# Designing a minibinder for a pentapeptide repeat protein

The binder covers a mostly loop-built surface on a pentapeptide repeat-containing protein from Dolichospermum flosaquae. Hydrophobic side chains occupy the middle of this surface, with charged and polar groups around them and a tryptophan at one edge.

Target sequence: MDLTQVNISGLNLARFNLTGANLFVANLKQADLTGAKLIVAKLIVAKLTGADLTGAKLTEADLTGAKLIVANLTEAVLAGANLTEAVLTRANLTRANLRGAYRFKPDWTEVLLTEVLLTEADLEGAILKGATMPDGSIHN

Starting design, a minibinder of 67 residues: MSPRLRRLLIAIHRYFKDYARKNGPDPPPPPPDEDPNDLSDKELLDYIKKYAKYLGFDAELILENIE

Backbone model:
Amino acid sequence: MDLTQVNISGLNLARFNLTGANLFVANLKQADLTGAKLIVAKLIVAKLTGADLTGAKLTEADLTGAKLIVANLTEAVLAGANLTEAVLTRANLTRANLRGAYRFKPDWTEVLLTEVLLTEADLEGAILKGATMPDGSIHN
Amino acid sequence: MSPRLRRLLIAIHRYFKDYARKNGPDPPPPPPDEDPNDLSDKELLDYIKKYAKYLGFDAELILENIE
Repeated sequence: MDLTQVNISGLNLARFNLTGANLFVANLKQADLTGAKLIVAKLIVAKLTGADLTGAKLTEADLTGAKLIVANLTEAVLAGANLTEAVLTRANLTRANLRGAYRFKPDWTEVLLTEVLLTEADLEGAILKGATMPDGSIHN
Repeated sequence: MSPRLRRLLIAIHRYFKDYARKNGPDPPPPPPDEDPNDLSDKELLDYIKKYAKYLGFDAELILENIE
């Protein structure tokens, strides 16, 4: 499904099946994506500011450079997601599953987030200032 | 250009190459002569703008989204 460059901000997309959708440069600001399936979706440099992604399935999604500023990712499944340069400032990641989520280092070497550790170092290159981490703590 | 912005433009360059191979004209346009890591900030930006237009992407929207 090609949704590149679309403006679907503020839409109710709750529980929509967007598996494999190409959302490159899409505008999803303040969209309701609660429980949506975004498995392997391409969200490269998409705007997700203020979106509600509660319980969304983002397994292996490509979130490179995506803006998730103040997004609600409570209980979202981000297993295997690419978070390279994602902006998660003040995002809520409470109880999110980040097992296997990763970023590329500046030399493009993959850095795998460990499945047993949800540490700030595993999200290096993502902007996490003020985010609520999966354990409920606030990232500085 | 900030290091983050430069890294995003390089990632977009790789996305464009993959997109063009799958969805672009046959044959696809040649890649730049140089590794995008070796391009100046201006050259990389100019390349992204040109290739975006070629693929039907709005370069100004891309730049707005990565800002």

All structures and outcomes here come from computation, with nothing measured in a lab. Each variant is built on the running best and compared with it. Mutations are always in the binder, and target residues are marked as such.

## Helices 1 and 3 along the target

What happens with R to Y at position 7 and I to V at position 62? The pair is predicted to weaken binding, so the starting design stays. In helix 1, tyrosine lies against target T84, E85 and P106 but cannot keep arginine's salt bridge to E85. In helix 3, the shorter V62 retains target F24 and loses V25, as L61 also loses V25. Either site could be responsible.

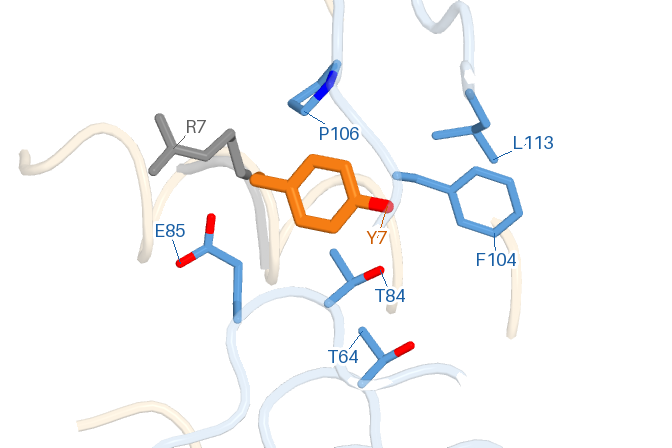
R to Y at position 7 near target T84, E85 and P106, with the old side chain gray, the new one orange and target residues blue. Each close-up shows one of several predicted models, with close polar atoms joined by dashes; the description keeps to bonds found in a majority of the models.

How does the design take G to Q at position 56 with I to Y at position 66? Predicted binding diminishes sharply, and both are dropped. Loop residue G56 only grazes target Q5, while I66 in helix 3 rests on target V45. The variant has no reliable pose, so lost loop flexibility and crowding by tyrosine are only guesses.

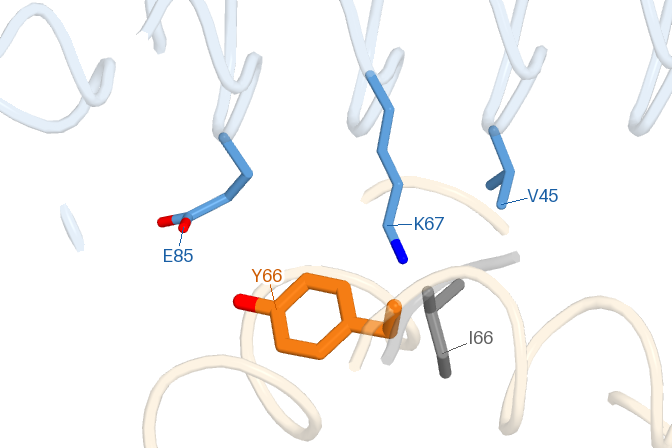
I to Y at position 66, with target V45, K67 and E85.

What about R to H at position 7 and K to E at position 22, both in helix 1? They are predicted to boost binding, and this variant becomes the running best. Histidine trades the salt bridge for hydrogen bonds to target E85 and the K105 backbone, and its compact ring nestles against target P106 and W108. Meanwhile, E22 turns a like-charge encounter with target K42 into a salt bridge.

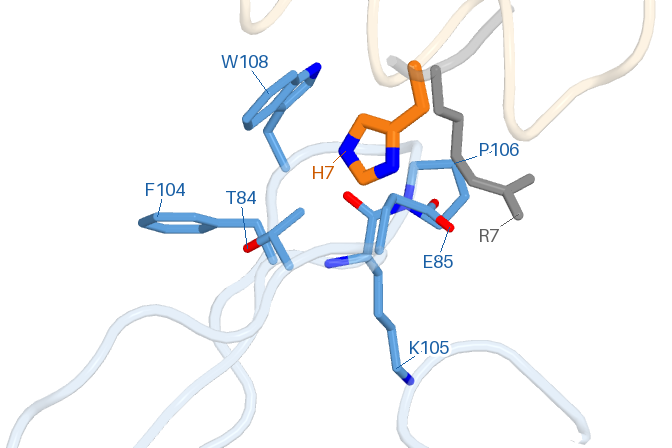
R to H at position 7, with target E85, K105, P106 and W108.

Where do F to L at position 16 and N to D at position 65 lead? Binding is predicted to weaken greatly, and neither is kept. L16 in helix 1 still meets target F24. In helix 3, N65 hydrogen-bonds to the backbone of target V25 and V45, but aspartate lacks its donor group and pairs with target K29 instead. The E22 salt bridge also disappears, suggesting a shifted binder.

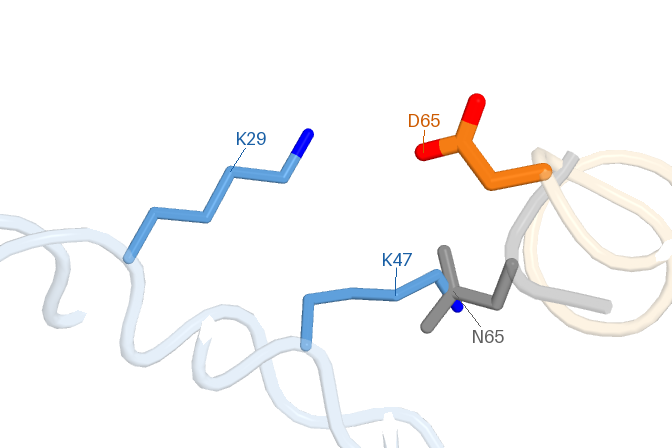
N to D at position 65, with target K29 and K47 and the old binder laid onto the new pose.

## The W108 edge and the binder's tail

Does anything change with R to K at position 14 and E to K at position 22? Predicted binding is essentially unchanged, and the running best stands. K14 in helix 1 leans on target W108 as arginine does, while K22 gives up the bridge to target K42. That bridge seems dispensable, hinting that H7 contributes more to the earlier gain.

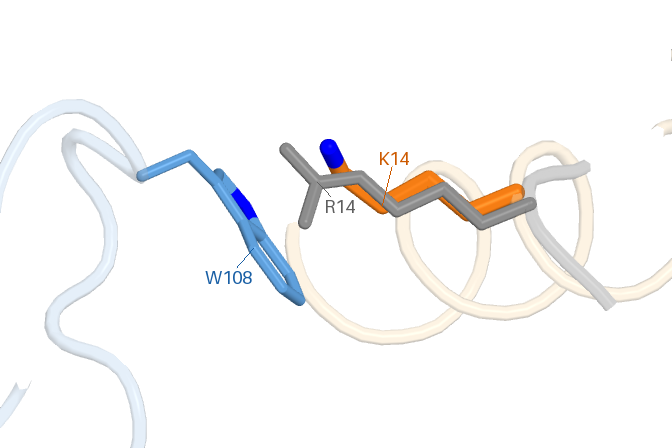
R to K at position 14, beside target W108.

What follows from L to I at position 63 and E to Q at position 67? The prediction is stronger binding, and both carry forward. Position 63 in helix 3 has no lasting target contact with either side chain, and the terminal residue only brushes target K67 before and after. The contacts do not explain the gain.

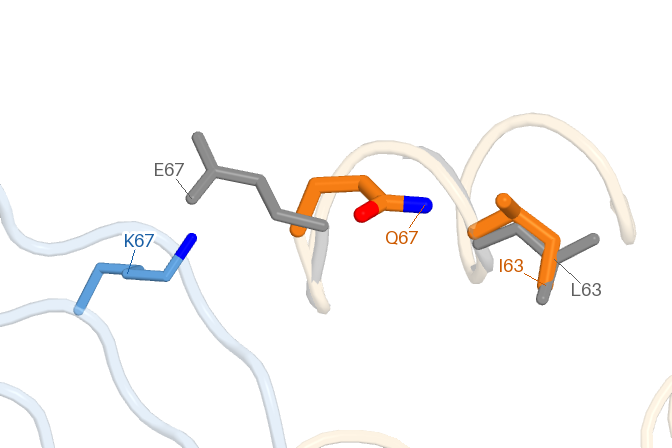
E to Q at position 67 and L to I at position 63, with target K67.

How do L to E at position 8 and R to K at position 14 fare? They are predicted to diminish binding severely and are discarded. L8 in helix 1 fits against target T64, G65 and E85, and R14 against W108, but the variant finds no dependable pose. Since K14 appeared in a neutral variant, suspicion falls on E8, which would put a negative charge beside the target's own glutamate.

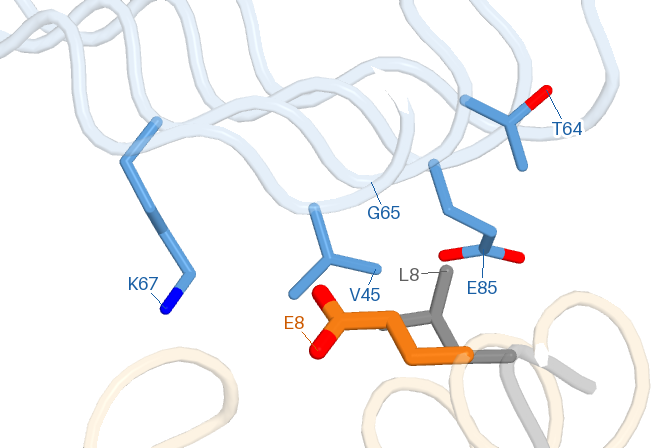
L to E at position 8, with target T64, G65 and E85.

## Around target F24

What comes of Y to E at position 19, F to R at position 57, I to L at position 62 and E to H at position 64? A large loss of binding is predicted, leaving the running best in place. Beforehand, Y19 skims target D2 and N22, loop residue F57 covers T4, Q5 and F24, I62 touches F24 and V25, and E64 pairs with K47. With no trustworthy new pose, the loss cannot be traced to one mutation.

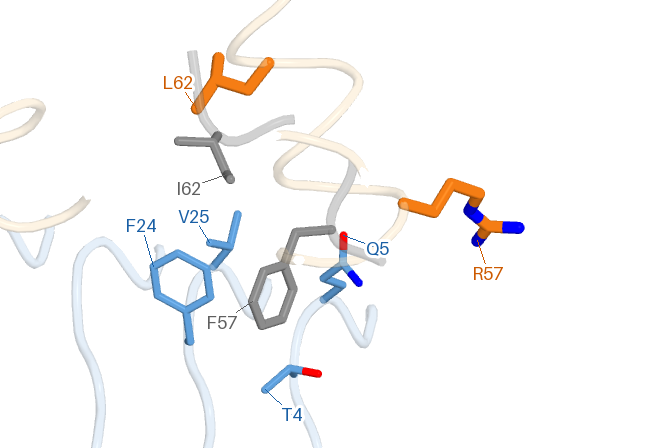
I to L at position 62 and F to R at position 57, laid onto the earlier pose with target T4, Q5, F24 and V25.

And the loop mutations N to D at position 37 and F to H at position 57? These are predicted to weaken binding considerably and are set aside. Position 37 stays at the fringe of target W108, H57 keeps phenylalanine's partners, and Y19 gains a hydrogen bond to target D2. The contacts show no clear cause, though a polar ring may suit target F24 less well.

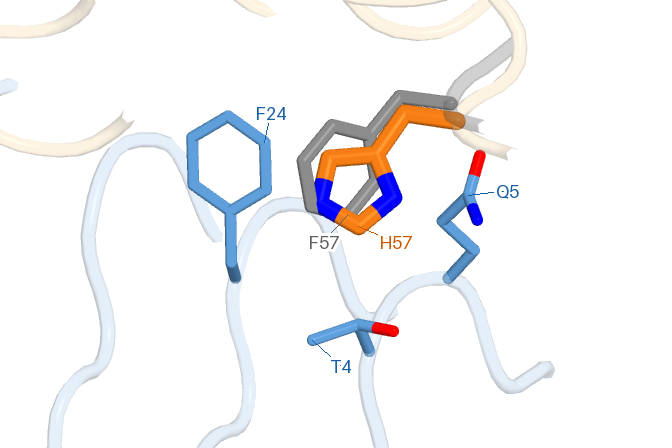
F to H at position 57, with target T4, Q5 and F24.

What is the effect of L to V at position 5, I to V at position 12, K to E at position 17 and K to R at position 53? Together they are predicted to strengthen binding, and all join the running best. Only position 12 in helix 1 steadily touches the target, meeting F24 with either side chain. The benefit may lie within the binder's own fold, but the contacts leave it unexplained.

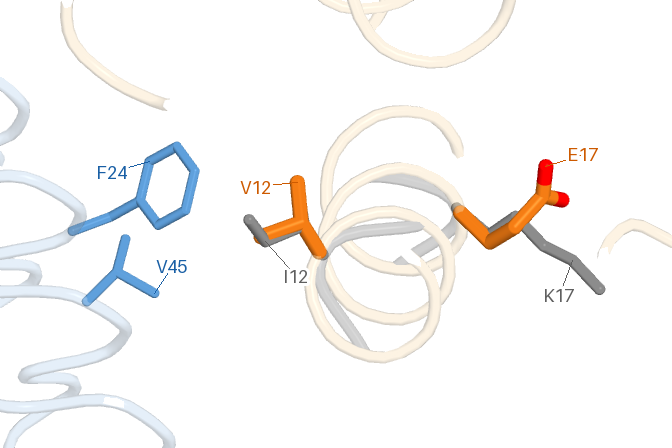
I to V at position 12 and K to E at position 17, with target F24 and V45.

How does the interface respond to R to E at position 4, R to F at position 14, F to V at position 16 and L to V at position 61? Predicted binding diminishes steeply, and none is retained. R4 in helix 1 hydrogen-bonds to the backbone of target E85, which E4 hardly reaches. F14 leaves target W108, and V61 withdraws from Q5 and V25, although V16 keeps F24. New contacts elsewhere, including a hydrogen bond from N37 to target W108, apparently do not compensate.

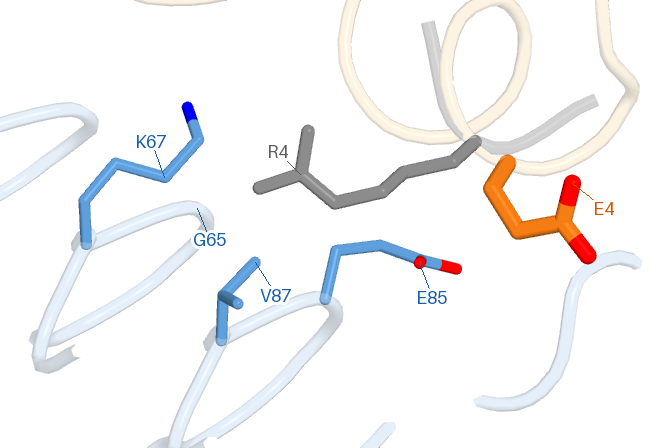
R to E at position 4, with target G65, K67, E85 and V87.

What do Y to Q at position 15 and L to M at position 61 bring? The variant is predicted to weaken binding and is passed over. Q15 in helix 1 still touches target F24 and I44 but loses tyrosine's hydrogen bond to N22. M61 keeps leucine's contacts with target Q5 and V25, making the loss of tyrosine's ring and hydroxyl the likelier cause.

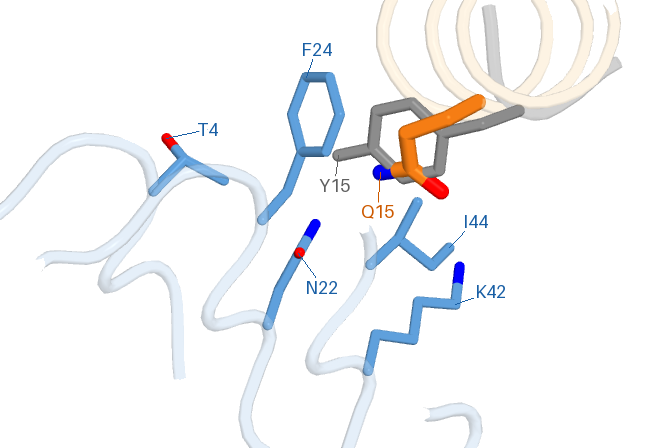
Y to Q at position 15, with target N22, F24 and I44.

What happens when P to I at position 25 accompanies I to V at position 62? Binding is predicted to strengthen, and both are adopted. Loop position 25 stays clear of the target, and V62 holds both target F24 and V25, as isoleucine does. The contacts offer no reason for the gain. The same valine loses V25 in the variant with Y7, so its fit seems to depend on context.

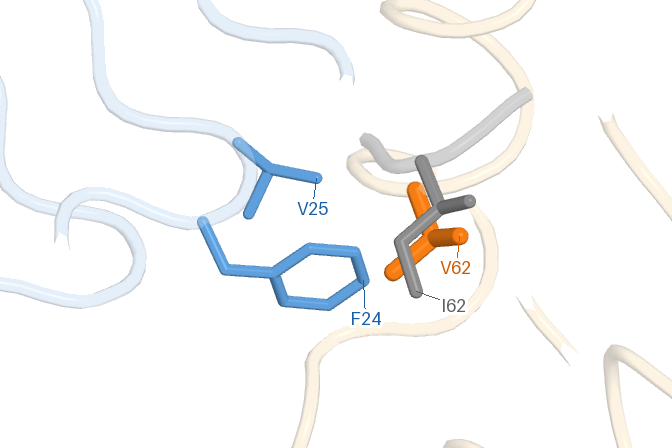
I to V at position 62, with target F24 and V25.

## The E85 edge and helix 3

How do the aromatic mutations R to W at position 4 and L to F at position 61 play out? They are predicted to diminish binding greatly, so the running best holds. W4 scarcely touches target E85 and loses the backbone hydrogen bond. F61 adds target V25 to its Q5 contact, but V62, I66 and Q67 lose contacts with target V25, V45 and K67, respectively. The added bulk may displace helix 3.

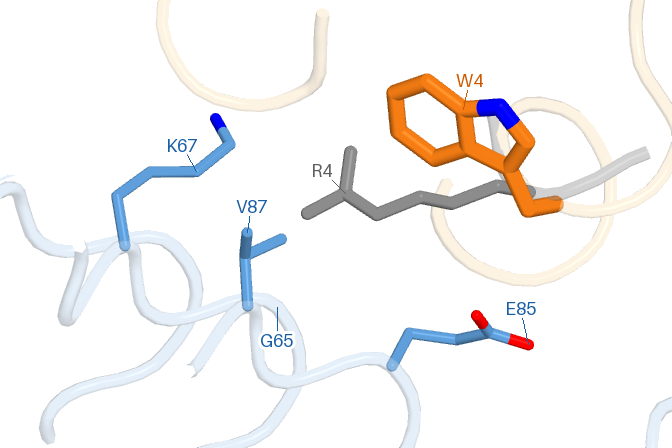
R to W at position 4, with target G65, K67, E85 and V87.

What about R to K at position 4, A to G at position 11, E to Q at position 22 and F to L at position 57? Weaker binding is predicted, and the variant is dropped. K4 swaps the backbone hydrogen bond for salt bridges to target E85 and D122. However, G11 slips from target W108, Q22 loses the K42 bridge, L57 loses T4, and helix 3 sheds contacts. The new charge pairs seem insufficient to offset these losses.

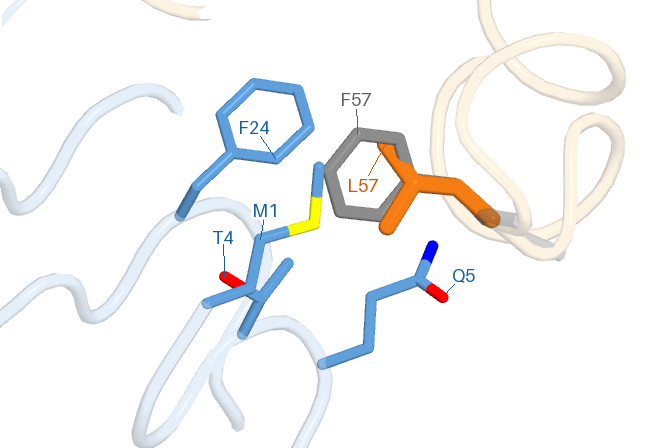
F to L at position 57, with target M1, T4, Q5 and F24.

Where does the design land with V to Y at position 12, R to F at position 14, V to F at position 62 and N to E at position 65? Binding is predicted to weaken drastically, and nothing carries forward. No credible pose emerges. Large rings replacing the valines could crowd target F24, F14 may forfeit W108, and glutamate cannot donate N65's hydrogen bonds to the target backbone.

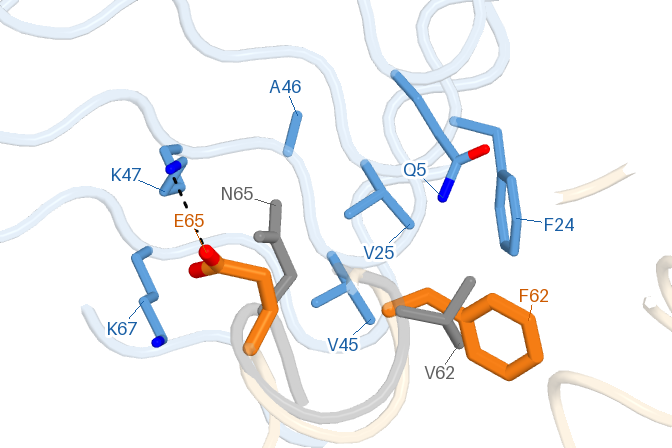
N to E at position 65 and V to F at position 62, with target F24, V25, V45 and K47.

What results from L to F at position 8 and E to D at position 64? Predicted binding diminishes markedly, and both are rejected. The pose is too uncertain to read. Phenylalanine may be too large for leucine's place against target T64, G65 and E85, or aspartate too short to keep the salt bridge from helix 3 to target K47.

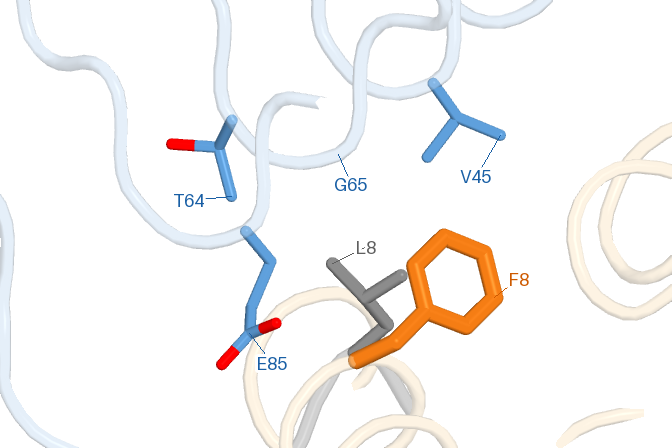
L to F at position 8, with target V45, T64, G65 and E85.

How about R to D at position 4 with E to Q at position 64? This pair is predicted to weaken binding and is not kept. D4 loses the backbone hydrogen bond and brings a like charge near target E85, while neutral Q64 loses the bridge to target K47. L8, I66 and Q67 also lose contacts. Both charge changes plausibly contribute.

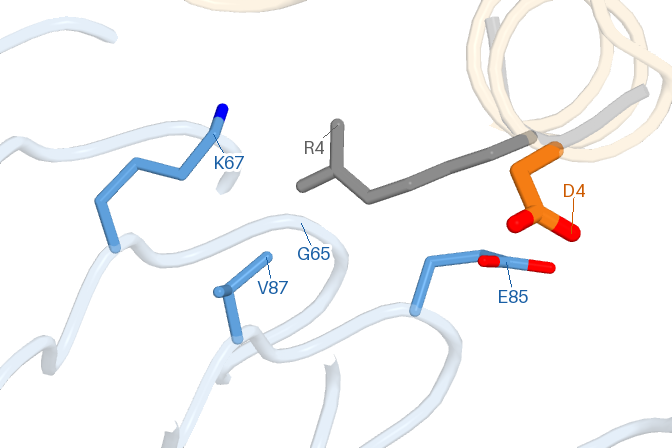
R to D at position 4, with target G65, K67, E85 and V87.

What do L to H at position 8 and E to I at position 22 do? They are predicted to diminish binding heavily, and the running best remains. H8 gains a hydrogen bond to the backbone of target E85 but leaves T64, while H7 loses target K105. I22 drops the bridge to target K42. Because that bridge earlier seemed dispensable, replacing leucine is the stronger suspect.

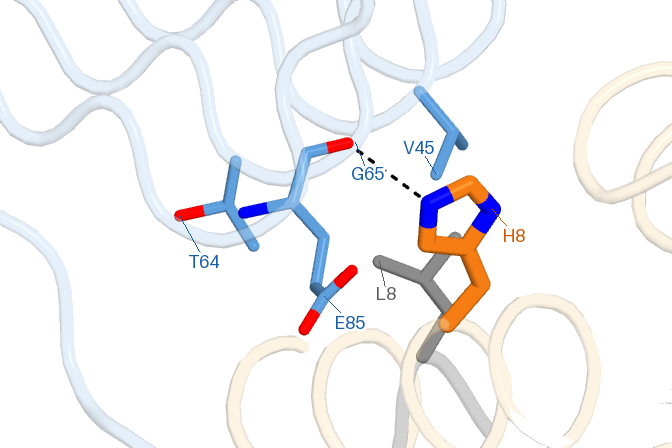
L to H at position 8, with target V45, T64, G65 and E85.

## What the target's surface favors

The overall best is the variant that introduces I25 and V62, also carrying V5, H7, V12, E17, E22, R53, I63 and Q67. It is predicted to bind far more strongly than the starting design, with a confidently modelled interface.

Final design: MSPRVRHLLIAVHRYFEDYARENGIDPPPPPPDEDPNDLSDKELLDYIKKYARYLGFDAELVIENIQ

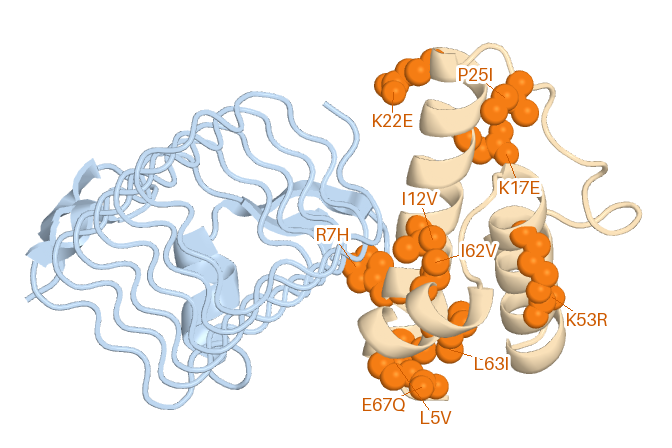
The whole final complex, with the target pale blue, the binder pale orange and side chains that differ from the start as orange spheres.

The predictions favor hydrophobic cover for target F24, supplied by binder V12, Y15, F16, F57 and V62, with I66 on target V45. Small branched side chains suit positions 12 and 62, and aromatic ones suit 15, 16 and 57. Leucine is favored at position 8, where every variant with a charged, polar or larger replacement fares much worse.

Around this core, the predictions favor hydrogen bonds to the target backbone, from R4 to E85, H7 to K105 and N65 to V25 and V45. Position 14 suits a long basic side chain along target W108. Glutamates at 64 and 22 complement target K47 and K42, though the K42 pairing looks optional.

Because mutations come in groups, these preferences remain inferences. On that footing, the predictions argue against acids at positions 4, 8 and 65, bulky rings at 4, 8, 12, 61, 62 and 66, and polar replacements for F57.